The target was Transfer Agent from Robiginitomaculum sp.

Target sequence: MSTINRPRGETGLCINGKTYALCLTLGALAQIETVLETSSLDDLSARLRQLRAADVLMVLEALLMGGGNPLSEAELQAANIDPAQTASAIAQAFSSAMKDI

Starting binder: MSLRDALRALRRVFRAARSRSDPSFGEALEILLRLAERAAERLERAEERGDGESDSRLERFARFAVFIAFAIASYNVRVVRERSR

All structures and effects on binding described here were computed, not measured, and reflect how a prediction judged each interface.

The first trial made F25->L + L32->F in the starting binder, which served as the template, meaning the best design so far. On the binder's second helix, F25 lay against target P83, A84 and A87, and L32 against target A91 and F94. The variant was predicted to bind worse, and could not be placed reliably on the target. Both sites stayed hydrophobic, so shape may have been the problem.

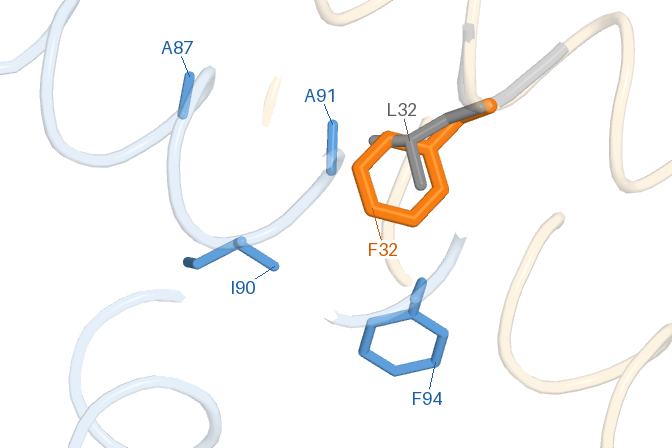
L32->F beside target A87, I90, A91 and F94, with the old side chain gray, the new one orange and target residues blue. These views use one predicted model apiece and draw its polar contacts as dashes; only those that persist from model to model count as bonds in the text.

Trial 2 was A39->F + F70->M + Y75->G. A39 grazed target M98, while on the third helix F70 met target L48 and L51, and Y75 met target A53, V56 and P83. The changes were expected to weaken the complex. No dependable pose emerged. Removing two aromatic rings probably cost packing, and glycine also tends to destabilize helices.

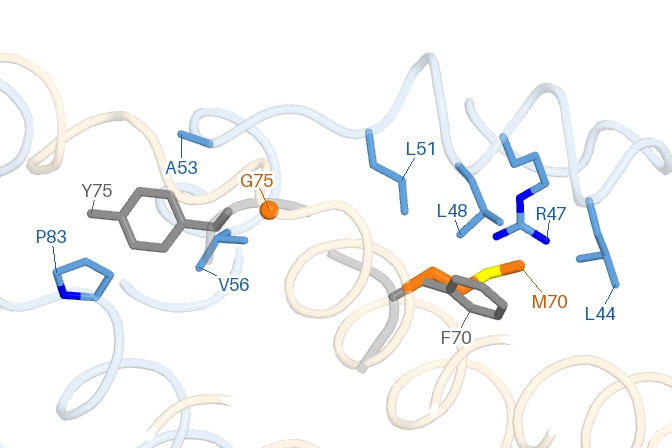
F70->M + Y75->G near target L48, L51, A53, V56 and P83.

Trial 3 combined A28->V + Y75->N. A28 rested on target A87, and Y75 on the A53, V56 and P83 patch. After these substitutions, predicted affinity was lower and the binding mode uncertain. A short polar asparagine would cover that nonpolar patch poorly, though valine could also have crowded A87.

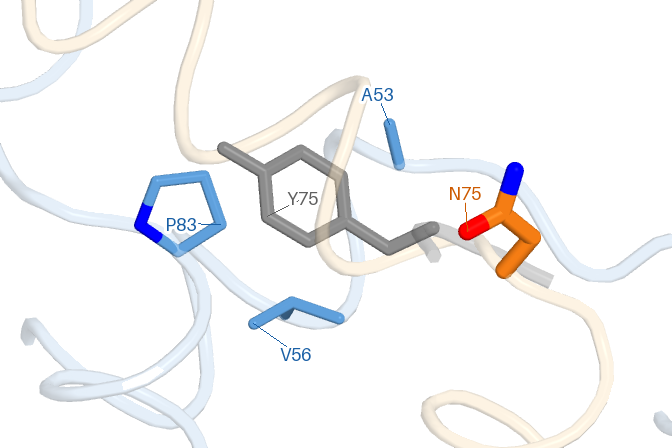
Y75->N overlaid on the template's pose, with target A53, V56 and P83.

Trial 4 made L35->Q + R38->I + I68->M. L35 contacted target F94, S95 and M98, R38 brushed target M98, and I68 touched target V59 and F94. The set appeared detrimental to modelled binding and left no trustworthy arrangement. A polar amide on the greasy surface of F94 and M98 was one plausible cause.

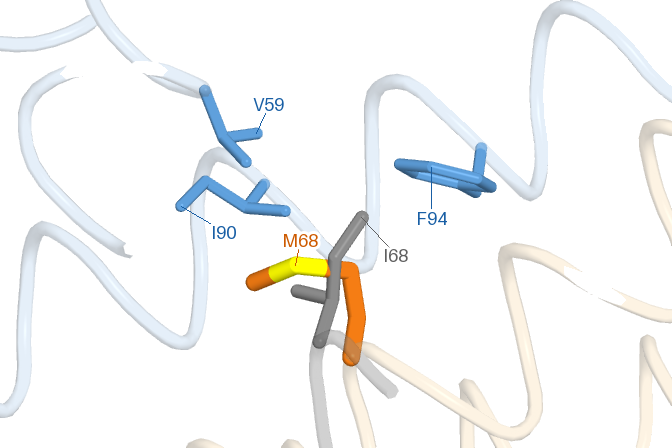
I68->M with target V59, I90 and F94.

Trial 5 tested F25->A + F70->L + S74->D. The phenylalanines covered the target's P83 to A87 stretch and its L48 and L51 pair, respectively, while S74 just reached L51. The prediction came out worse than the template's, without a settled pose. Losing rings at two separate patches, or placing a charge beside leucine, could explain it.

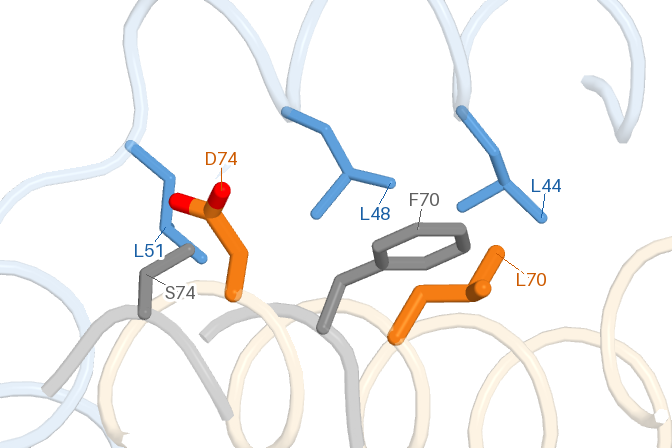
F70->L + S74->D with target L44, L48 and L51.

Trial 6 was D22->N + R42->V. D22, in a binder loop, skimmed target A84. R42 lay along target M98 and hydrogen-bonded to the backbone of target I101. The pair was expected to loosen the complex, and its geometry was unresolved. Valine has neither arginine's reach nor a side-chain hydrogen-bond donor, which may have mattered.

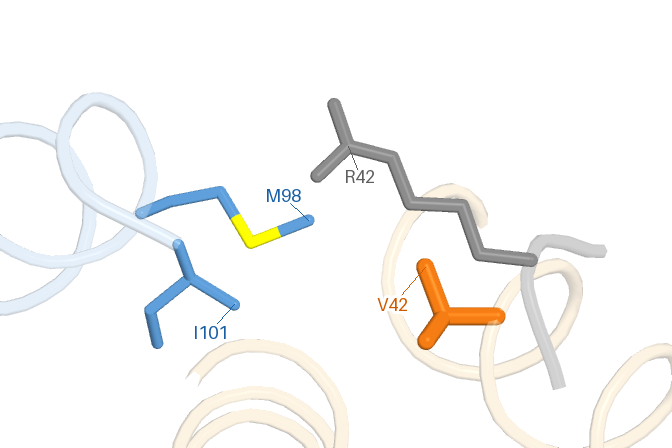
R42->V superimposed on the template's pose, beside target M98 and I101.

Trial 7 introduced L58->P + A71->E into the third helix. L58 leaned on target M98 and I101, and A71 lightly touched target L51 and V56. Computed affinity fell, and no convincing complex formed. Proline could have disrupted the helix, while glutamate brought charge to a largely nonpolar site.

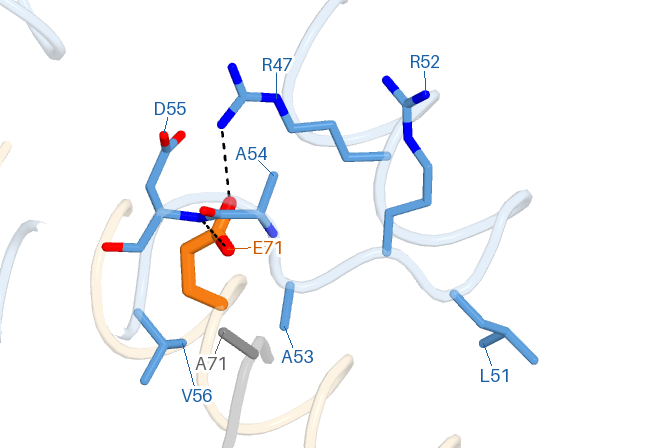
A71->E among target R47, L51, R52, D55 and V56.

Trial 8 replaced two alanines, A28->Q + A71->N, which faced target A87 and target L51 and V56, respectively. This appeared unfavorable for predicted binding, again with no reliable placement. Both sites may have offered too little room for a larger polar group.

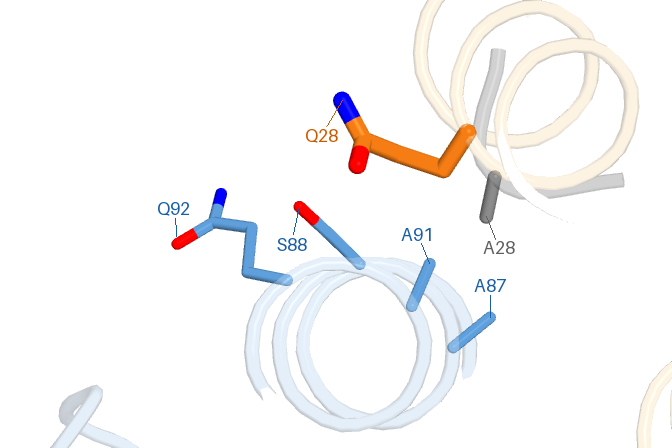
A28->Q laid onto the template's pose, with target A87, S88, A91 and Q92.

Trial 9 paired S2->V + F64->L. S2, on the first helix, had no consistent target contact, while F64 sat among target L29, E33, L36 and F94. The variant was predicted to bind better and became the template. V2 reached target L41. L64 kept L29, E33 and F94, and exchanged L36 for target I32 and T38. The added hydrophobic contact, an easier fit for leucine, or both may have helped.

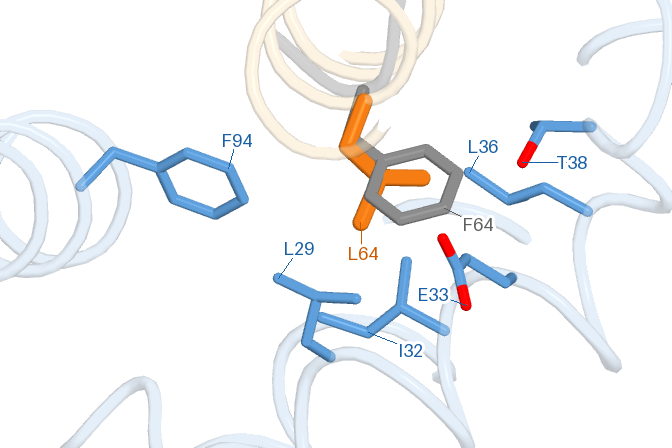
F64->L surrounded by target L29, I32, E33, L36, T38 and F94.

Trial 10 made D22->W + L35->N, changing the loop residue near target A84 and the leucine on target F94, S95 and M98. The complex was expected to be weaker. W22 found no stable partner, and N35 kept S95 and M98 but lost F94. Other contacts shifted too, but as with glutamine earlier, a polar residue at 35 seemed a poor match for this hydrophobic surface.

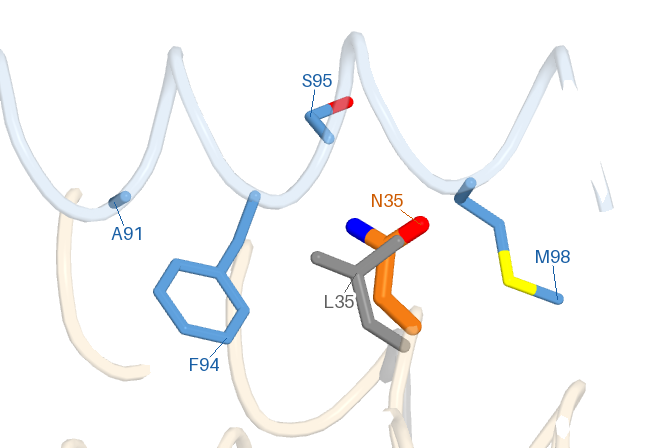
L35->N facing target A91, F94, S95 and M98.

Trial 11 was S24->E + S74->R. S24 touched target A84, and S74 made only marginal contact with target L51. Afterward, predicted affinity was higher, and both substitutions entered the template. E24 extended to target Q85 and S88 as well as A84. R74 lay against L51 and hydrogen-bonded to the backbones of target L48 and L51. Longer side chains probably enlarged the interface, and arginine can donate to backbone carbonyls, unlike the aspartate tried earlier.

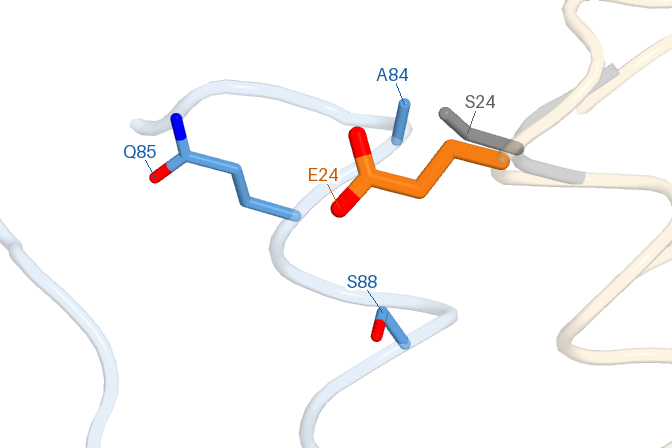
S24->E with target A84, Q85 and S88.

Trial 12 combined A39->R + F61->L + A71->S. F61 nestled among target L24, F94, M98 and I101. A39 was at the fringe of target M98, and A71 at the fringe of target L51, R52, D55 and V56. The combination appeared strongly detrimental to computed binding, and gave no credible pose. Leucine may have underfilled the ring's pocket, although either alanine replacement could have contributed.

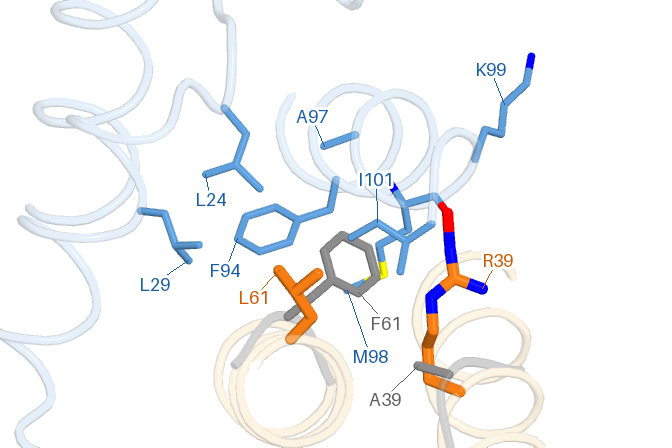
F61->L + A39->R near target L24, F94, M98, K99 and I101.

Trial 13 tested V2->L + F61->Y. V2 contacted target L41 and L44, and F61 occupied the same pocket. Predicted binding was about equivalent, so the template stayed. L2 only brushed L41. Y61 kept target L24 and M98 but traded F94 and I101 for L29 and A97, while binder R42 moved its backbone hydrogen bond from target I101 to D100. The pocket apparently accommodated another aromatic ring.

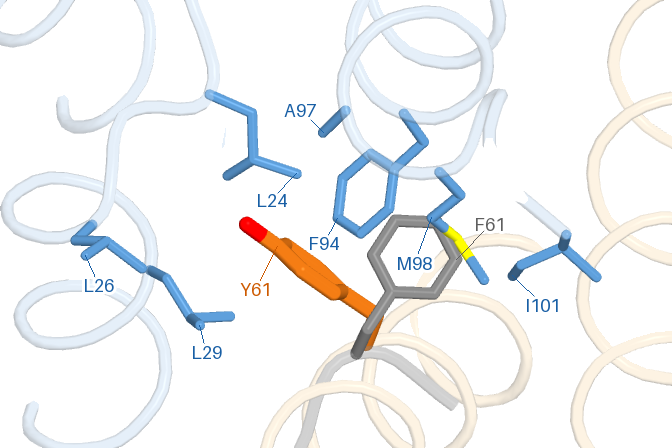
F61->Y among target L24, L29, F94, A97, M98 and I101.

Trial 14 made L32->D + F61->I, at two residues that both touched target F94, with L32 also on target A91. The pair was expected to weaken the complex greatly, and the binder's position became uncertain. Burying a carboxylate is costly, and isoleucine, like leucine, may have been an inadequate replacement for the ring.

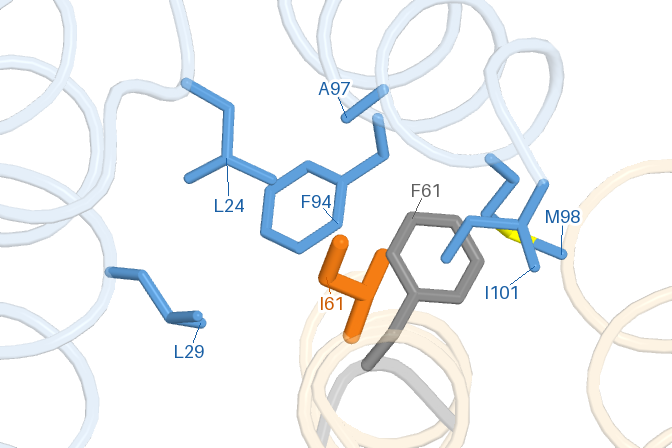
F61->I with target L24, L29, F94, A97, M98 and I101.

Trial 15 was V2->L + I68->A + I72->V. V2 met target L41 and L44, I68 met target V59 and F94, and I72 met target A87. With these changes, modelled affinity rose, and all three were carried forward. L2 retained L41, A68 retained F94, and V72 retained A87. Binder R63 gained a salt bridge to target E33 and contacts with target S39 and S40, although R74 lost its hydrogen bond to L51 and some packing disappeared elsewhere. Smaller side chains may have let the third helix settle more comfortably, but the contacts did not establish this.

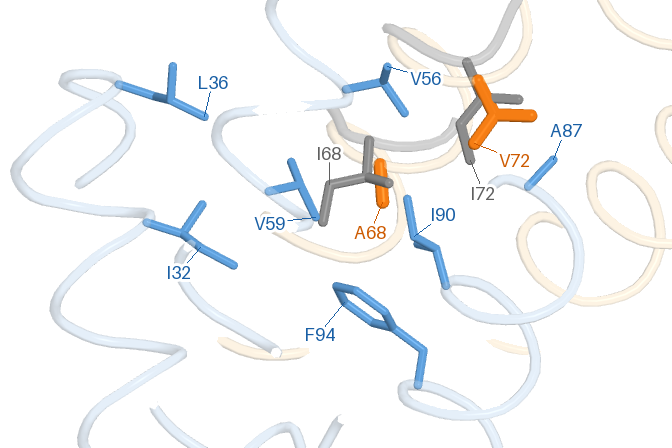
I68->A + I72->V near target V56, V59, A87, I90 and F94.

Trial 16 paired R34->E + F61->Y. R34 had no persistent target contact, and F61 touched target L24, F94, A97, M98 and I101. The pair appeared inconsequential for predicted binding and was not kept. E34 stayed unengaged. Y61 hydrogen-bonded to the backbone of L24 and reached target L26 and L29, but left F94 and I101, while binder R42 lost its bond to I101. Gains and losses may have cancelled.

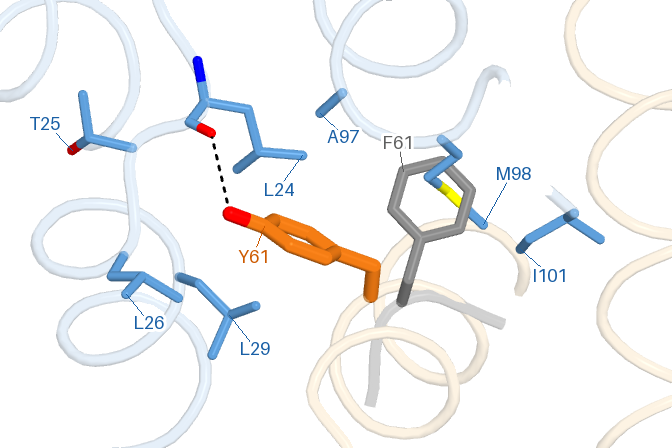
F61->Y with target L24, T25, L26, L29, A97, M98 and I101.

Trial 17 made L58->Y + A65->S, where L58 touched target I101 and A65 touched target F94. The variant was predicted to bind worse than the template. Y58 still reached only I101, S65 nearly lost F94, and binder F67 shifted from target L44 toward I32 and V35. The larger ring seemingly added little, and a hydroxyl may have suited F94 less than a methyl did.

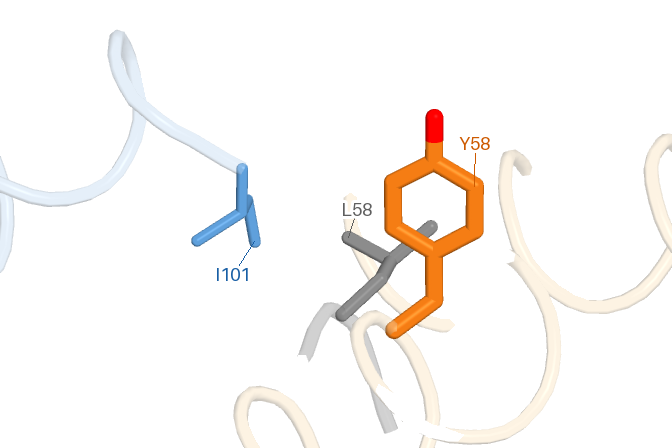
L58->Y beside target I101.

The best design overall came from trial 15. It carried S2->L + S24->E + F64->L + I68->A + I72->V + S74->R relative to the start, and was predicted to bind far better, with a confidently modelled interface.

Final binder: MLLRDALRALRRVFRAARSRSDPEFGEALEILLRLAERAAERLERAEERGDGESDSRLERFARLAVFAAFAVARYNVRVVRERSR

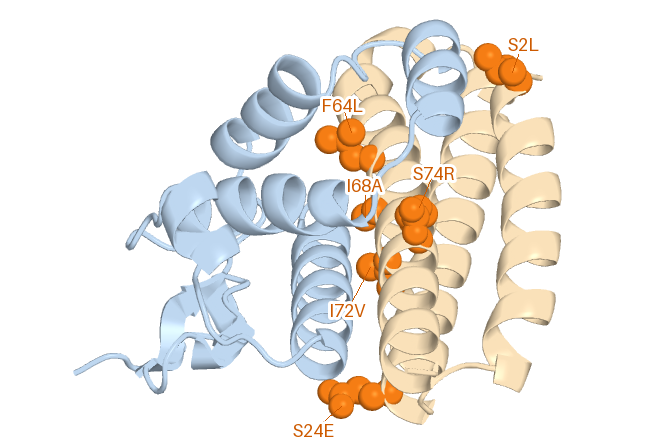
The final complex, with the target pale blue, the binder pale orange and side chains differing from the start as orange spheres.

Because every trial changed several residues, the preferences at single positions remained inferences. The predictions favored a hydrophobic center around target F94 and M98, with leucines at binder 32, 35 and 64, an aromatic ring at 61, and alanines at 65 and 68. On the flanks, they favored keeping binder F25 and Y75 near target P83, and F67 and F70 against the target's L44 to L51 stretch. Small nonpolar residues suited binder 28, 39, 71 and 72, and an aliphatic residue at 2 reached target L41.

Long polar side chains were favored at the rim: binder R42 at the backbone of target I101, R60 and R63 at target E33, and R74 beside target L51. Binder E24 also belonged to the favored design, although it lay near the like charge of target D82. The predictions argued against combinations that put polar or charged groups at 32, 35 or 71, removed the rings at 25, 61, 70 or 75, enlarged the alanines at 28 or 39, or introduced proline or glycine into the third helix.